# Nanobody variants against a tetratricopeptide repeat protein

## The target and its site

The target was a tetratricopeptide repeat protein from Cytophagales, possibly a single domain of the full protein.

Target sequence: MNTERIKLLEKFIAEDPDDAFSRYALALELSNDDPNKAVTILLALIKDNPQYVPTYYQVGLLLLDQNRLEEAKIILEQGIKTARLQNEHKAATELKQLFEELD

Starting nanobody (VHH): QVKLEESGGGLVQAGGSLRLSCAASGRINSGMIFGWFRQTPGKERELVAAIRAEDGKTHYADSVKGRFTISRDNAKSTVYLQMNSLKPEDTAVYYCAADDVLRPLDYWGPGTQVTVSS

Folding the sequences together gives this model.
């Protein structure tokens, strides 16, 4: 966990709470040391910016690592639909591959 | 790999100005944030200013807001800190940093001394 990186990201978020990039990057930084907080950040990001596709894969991975399979399926299905609607076909494929591993 | 080299530090009277430069060599990714940090002996390093490579969005510490300006020249791969209205409390070693926040990887320069005399 890099304290200076966290401080940088928190400053950008404080000045623009709609900054999806910085919120996503903060959750990535916390994923190993505080995975529950990372999940909280990413779920809030989905609520606030459902069109930010990178969020879905990352929270899906964290939920899978925590054995929260039904939550992961819901999130990954939403991510697949969102990525397809935005013509982000590589992202949609990666999300679908992760979704299929839950079976 | 990114290498960072600071220049432009030195001794200046209170109320004066300095411009710090940070030359970056290597590949600059869109996920990078460039920052200037400073540290006085016995204290933790503090963020002074930051600029995001992707869109040029900036952030400033409250203590320097309105006096310092961070900017980037993409053609020269250089980040600047224009420091105006300098105060003795701005005396510190100033570090340039580049943080590829999505990988993550960070890179730091060796630092440059700024001394503001009253």
């Amino acid at each position: 966990m890099n304290t200076e990186r966290i401080k940088l990201l928190e400053k950008f978020i404080a000045e623009d709470p709609d900054d999806a990039f910085s919120r996503y990057a903060l959750a990535l930084e916390l994923s190993n040391d505080d995975p529950n907080k990372a999940v909280t950040i990413l779920l809030a990001l989905i609520k606030d910016n459902p069109q930010y596709v990178p969020t879905y894969y990352q929270v899906g991975l964290l939920l899978l690592d925590q054995n929260r399979l039904e939550e992961a399926k819901i999130i990954l299905e939403q991510g697949i639909k969102t990525a397809r609607l935005q013509n982000e076909h590589k992202a949609a494929t990666e999300l679908k591959q992760l979704f299929e591993e839950l079976d | 790999q990114v290498k960072l080299e600071e220049s432009g530090g030195g001794l200046v009277q209170a109320g004066g100005s300095l411009r710090l430069s940070c030359a970056a060599s290597g590949r600059i990714n869109s996920g990078m944030i460039f920052g200037w940090f400073r540290q006085t002996p016995g204290k933790e390093r503090e963020l002074v200013a930051a600029i995001r490579a992707e869109d040029g969005k900036t952030h400033y510490a409250d203590s320097v807001k309105g006096r310092f300006t961070i900017s980037r020249d993409n053609a020269k791969s250089t980040v600047y800190l224009q420091m105006n209205s300098l105060k003795p409390e701005d005396t510190a070693v100033y570090y340039c940093a580049a943080d590829d926040v999505l990988r993550p990887l960070d890179y730091w320069g060796p630092g440059t001394q700024v001394t503001v005399s009253s």

The site lay on the target's N-terminal helices and adjoining loops. Its hydrophobic middle, formed by L8, L9, F12, F21, Y24 and A25, was bordered by N2, E4 and R5 on one side and by K11, E15, D16, D19 and S22 on the other. Both chains are numbered sequentially, without an antibody numbering scheme.

All structures and binding outcomes here were predicted computationally, and none was measured in an experiment. Each variant was built from and compared with the parent, the best design up to that point. Swaps always refer to nanobody residues.

## CDR3 around target R5 and F21

D99V was strongly disfavored by the calculation. In the parent, this CDR3 aspartate lay against target R5 and formed a salt bridge with it, whereas the variant could not be placed on the target with confidence. Valine removes the charge and branches close to the backbone, and either property may have suited this position poorly.

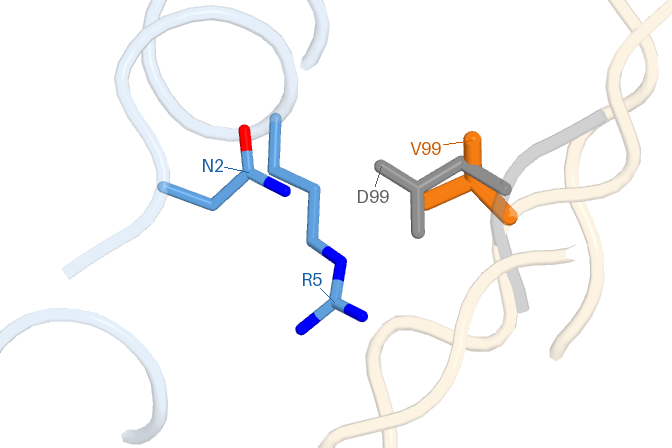
D99V beside target N2 and R5, with the old side chain in gray, the new one in orange and target residues in blue. Throughout, dashed lines are the polar contacts of just the one model drawn; only those that persist from model to model count as bonds in the text.

D99E + L102I + L105K scored far below the parent. These CDR3 swaps lengthened the acid paired with target R5, reshaped a leucine resting on target F21, Y24 and A25, and put a positive charge at a position that only grazed R5. No reliable binding mode emerged, and the variant alone could not show which swap was responsible.

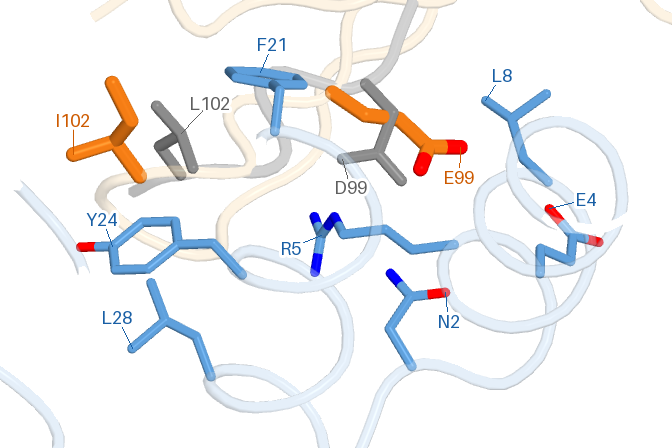
D99E + L102I among target N2, E4, R5, L8, F21, Y24 and L28.

D106E left predicted binding essentially unchanged, and the parent was kept. Glutamate preserved the hydrogen bond that this CDR3 aspartate made to target N2. Elsewhere, nanobody A50 shifted from target F12 to L8, while nanobody L47 and P104 lost contact with target L8 and R5, respectively. This edge of the site appeared to accept either length of acid.

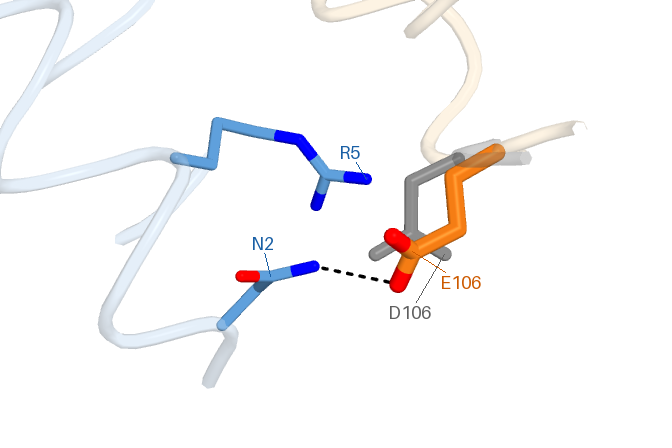
D106E near target N2 and R5.

L102I on its own was predicted to impair binding severely. Leucine had fitted against target F21, Y24 and A25, but the model found no convincing placement for the isoleucine variant. Because the two residues match in size and are both hydrophobic, the position probably selected for shape.

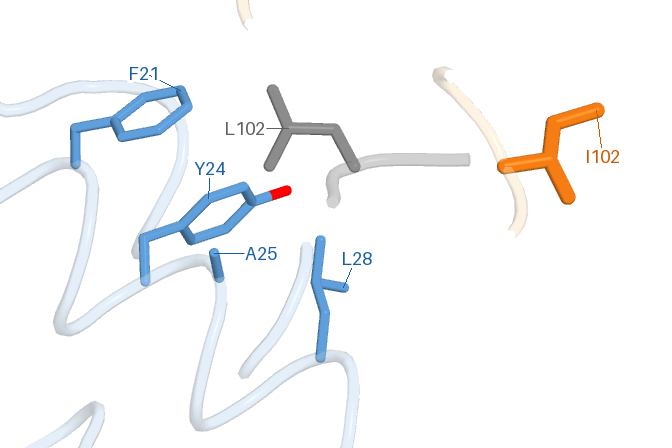
L102I overlaid on the parent's pose, with target F21, Y24, A25 and L28.

D99E alone also scored far below the parent. Although glutamate could in principle have kept the salt bridge to target R5, the complex was no longer modelled with confidence. A negative charge was thus insufficient at position 99, perhaps because the longer side chain put it in the wrong place. Either D99E or L102I was enough to account for the earlier triple variant's result.

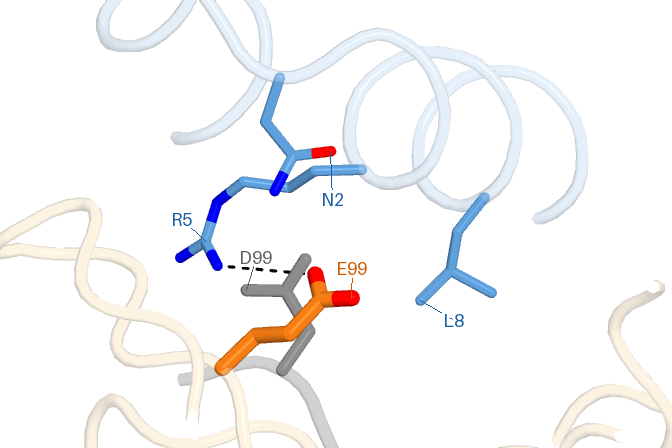
D99E with target N2, R5 and L8.

## The middle of CDR3 and the helical face

P104L was expected to enhance affinity substantially, and it became the parent. Proline had touched only target R5. Leucine kept that contact, reached target L28 and E29, and added a backbone hydrogen bond to R5. The gain plausibly came from a longer hydrophobic side chain covering more of the helix, possibly helped by releasing proline's constraint on the loop.

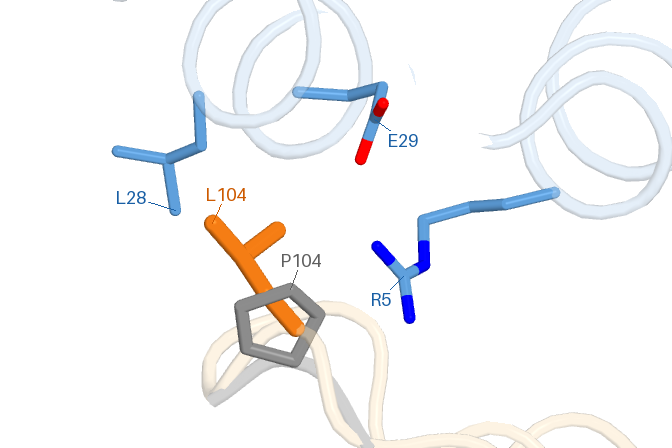
P104L with target R5, L28 and E29.

V101S was heavily disfavored by the calculation. The CDR3 valine had sat among target R5, L9, F21 and A25, and with serine the nanobody had no dependable position on the target. A small hydroxyl-bearing side chain would be likely to leave this mostly nonpolar pocket underfilled.

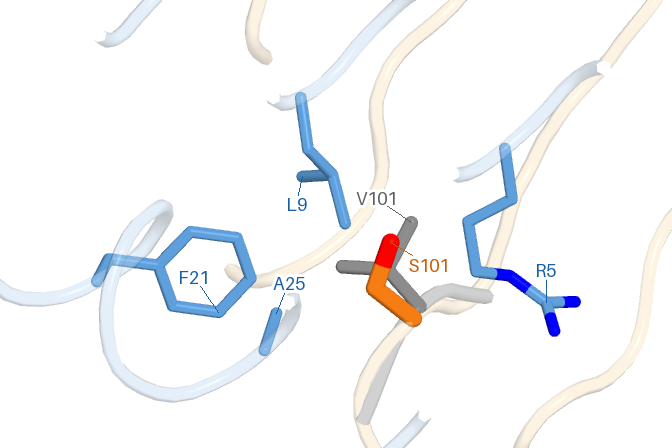
V101S amid target R5, L9, F21 and A25.

V101W was likewise expected to reduce affinity sharply. Tryptophan offered ample hydrophobic surface in place of valine's contacts, yet the predicted complex was again uncertain. Its indole ring was probably too large for the pocket. Together, the serine and tryptophan results suggested a need for a compact, nonpolar residue.

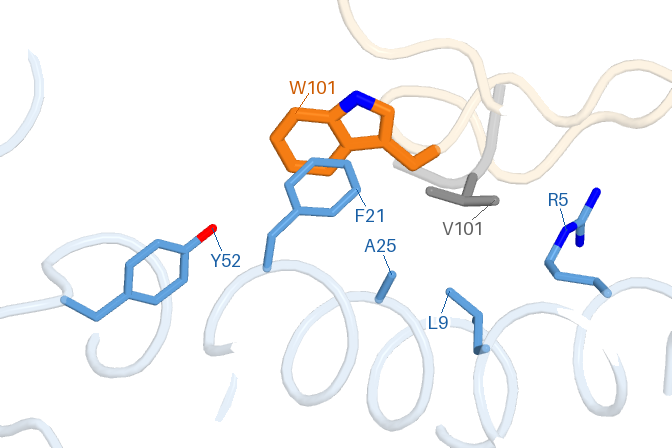
V101W overlaid on the parent's pose, with the target's R5, L9, F21, A25 and Y52.

L102Y scored well below the parent, by a large margin. Tyrosine retained target F21 but lost Y24 and A25, and the nanobody shifted on the site. Nanobody I33 gained target F21, while F37, A50 and D106 lost their respective contacts with target E4, F12 and N2. As with isoleucine, the likely problem was fit, here a rigid ring unable to settle where leucine had.

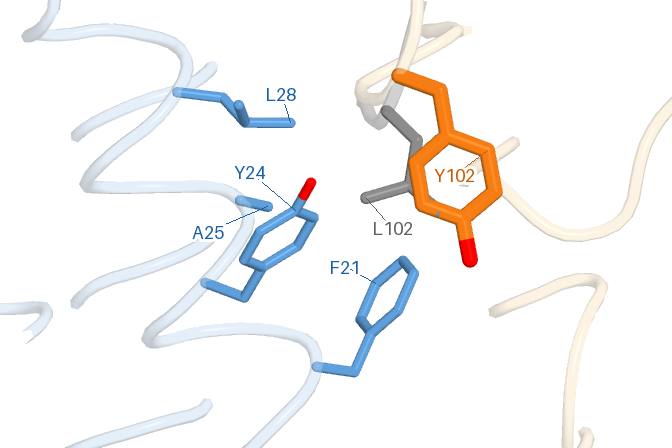
L102Y beside target F21, Y24, A25 and L28.

## Contacts across the three CDRs

I33V + L105F + D106K was predicted to impair binding greatly. In the parent, I33 of CDR1 rested on target L8 and F12, L105 lay at the fringe of target R5, and D106 hydrogen-bonded to target N2. The variant yielded no trustworthy complex. Reduced packing at 33, added bulk at 105 and a positive charge near R5 were all possible causes, and none was tested separately.

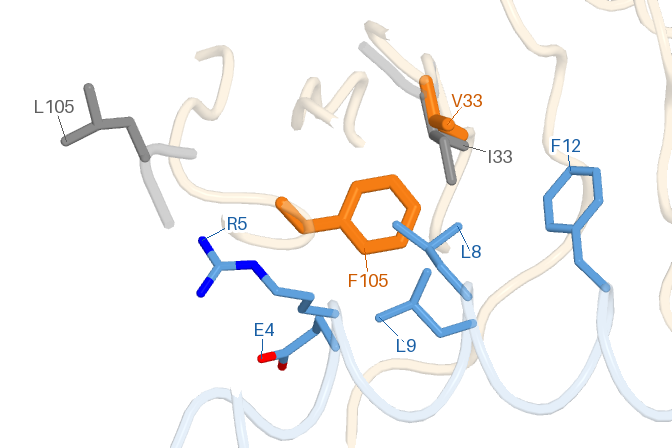
I33V + L105F overlaid on the parent's pose, with target E4, R5, L8, L9 and F12.

The calculation also strongly disfavored R52Y + D99S + D106L. R52 of CDR2 had lain against target F12 and F21, with a salt bridge to D19 and a hydrogen bond to S22. The other swaps removed the acids facing target R5 and N2. Polar contacts on both sides of the site were therefore altered at once, and with no well-defined binding mode their contributions could not be separated.

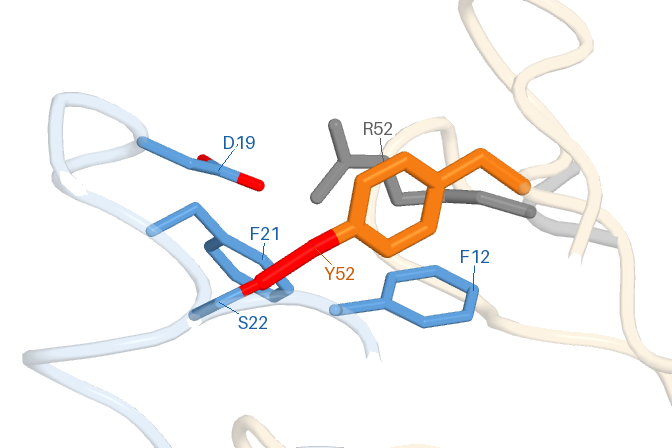
R52Y with target F12, D19, F21 and S22.

L104I scored far below the parent. Isoleucine still touched target R5 and L28, but it lost leucine's contact with E29 and the backbone hydrogen bond to R5. Branching next to the backbone may have shortened the side chain's reach and changed how the loop sat. As at position 102, the two isomers were not interchangeable.

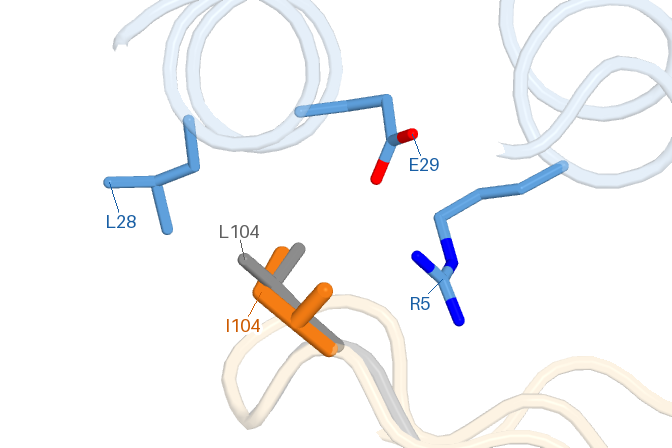
L104I with target R5, L28 and E29.

## CDR2 and the flanks of CDR3

E54I was predicted to improve binding and was carried forward. The CDR2 glutamate had only brushed target F21, whereas isoleucine packed against it. A nonpolar side chain was presumably a better neighbor for the aromatic ring than a carboxylate, which is costly to shield from water.

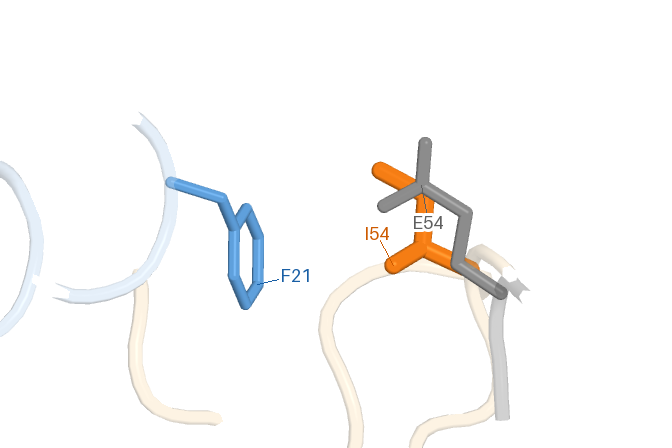
E54I beside target F21.

D99L + R103E + L105R was favored by the calculation and became the next parent. L99 gave up the salt bridge to target R5 and instead lay against E4 and R5. Position 103 had no persistent target contact before or after, and position 105 remained marginal to R5. Nanobody L47 gained target K11, A50 gained L8, and D106 packed against R5, also forming a salt bridge with it in this design. Nanobody F37 lost target E4, L102 lost A25, and L104 lost its backbone hydrogen bond to R5.

The salt bridge from position 99 was therefore dispensable in this setting, possibly because D106 supplied a partner for R5. The contacts did not explain why leucine was accepted when valine and glutamate had not been. The parent differed from that of the earlier variants, and none of the three swaps could be credited individually.

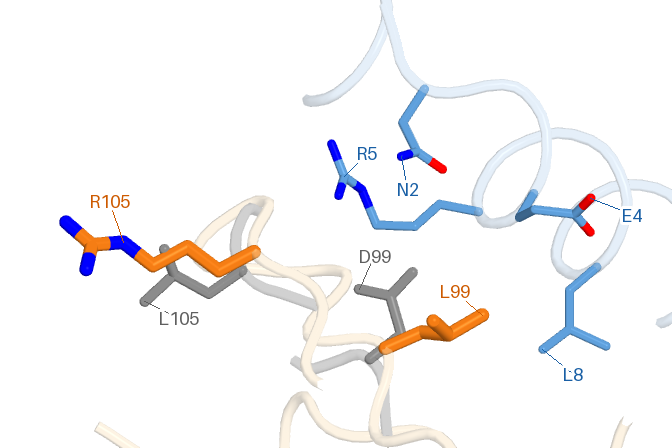
D99L + L105R near target N2, E4, R5 and L8.

I33L + R52L + H59W was expected to reduce affinity by a large margin. L33 added target L9 to its contacts with L8 and F12. L52 kept target F12 and F21 but lost the salt bridge to D19 and the hydrogen bond to S22. W59, in CDR2, still covered target K11, F12 and E15 but lost histidine's hydrogen bond to E15. Nanobody K57 gained a salt bridge to target D19, and L104 regained packing and a backbone hydrogen bond with target R5. These gains evidently did not compensate, which suggested that the lost polar contacts mattered, although no single swap was isolated.

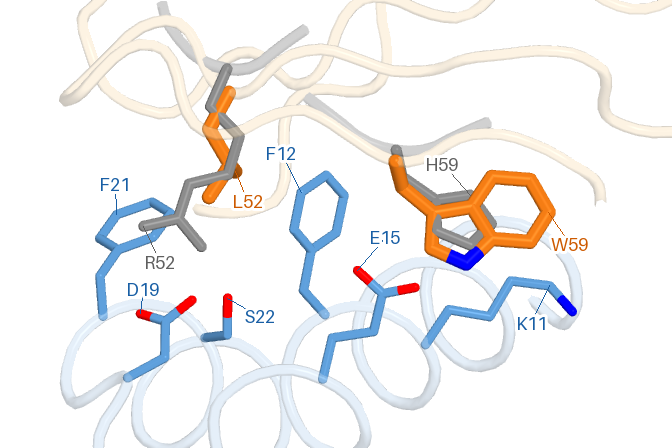
R52L + H59W with target K11, F12, E15, D19, F21 and S22.

K57R scored about level with the parent and was not adopted. Arginine kept this CDR2 lysine's contact with target F12 and its salt bridge to D16, and added a salt bridge to D19. The extra pairing brought no clear predicted benefit, perhaps because nanobody R52 already engaged D19.

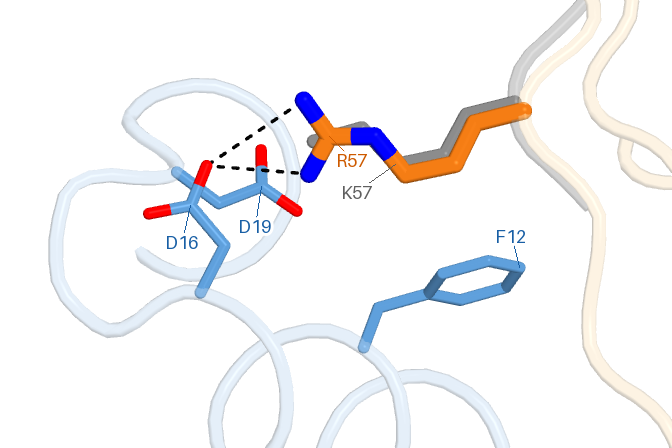
K57R with target F12, D16 and D19.

## What the target wants from a binder

The best design carried E54I + D99L + R103E + P104L + L105R. It scored far above the starting nanobody, and its interface was modelled with confidence.

Final sequence: QVKLEESGGGLVQAGGSLRLSCAASGRINSGMIFGWFRQTPGKERELVAAIRAIDGKTHYADSVKGRFTISRDNAKSTVYLQMNSLKPEDTAVYYCAALDVLELRDYWGPGTQVTVSS

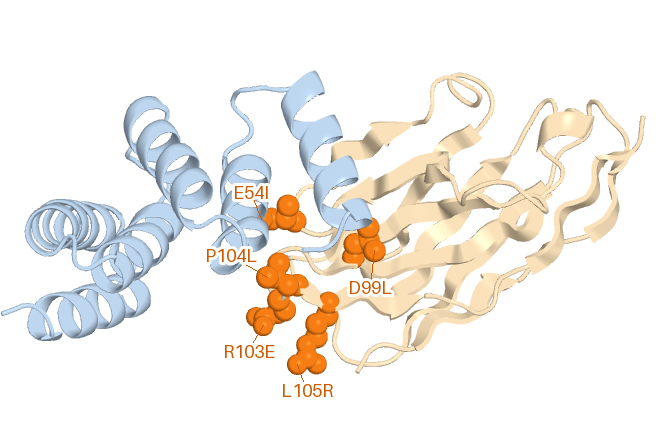
The whole final complex, with the target in pale blue, the nanobody in pale orange and side chains that differ from the start as orange spheres.

The predictions favored closely fitted aliphatic side chains over the middle of the site. These were a compact valine at nanobody position 101 among target R5, L9, F21 and A25, leucine at 102 against F21 and Y24, leucine at 104 reaching E29, and isoleucine at 54 against F21. Nanobody I33 covered target L8 and F12, with A50 on L8 and framework L47 on K11.

At the rim, the predictions favored keeping complementary polar groups: nanobody R52 for target D19 and S22, lysine or arginine at 57 for D16, and H59 for E15. The support for R52 and H59 came only from combined swaps. An acid at 106 suited target N2 and R5, while leucine at 99 was favored only as tested, together with E103 and R105.

The calculations argued against serine or tryptophan at 101, isoleucine or tyrosine at 102, isoleucine at 104, valine or glutamate alone at 99, and trading the rim's polar contacts for hydrophobic bulk. Side-chain shape appeared to matter as much as chemical class, so even conservative swaps carried large predicted costs.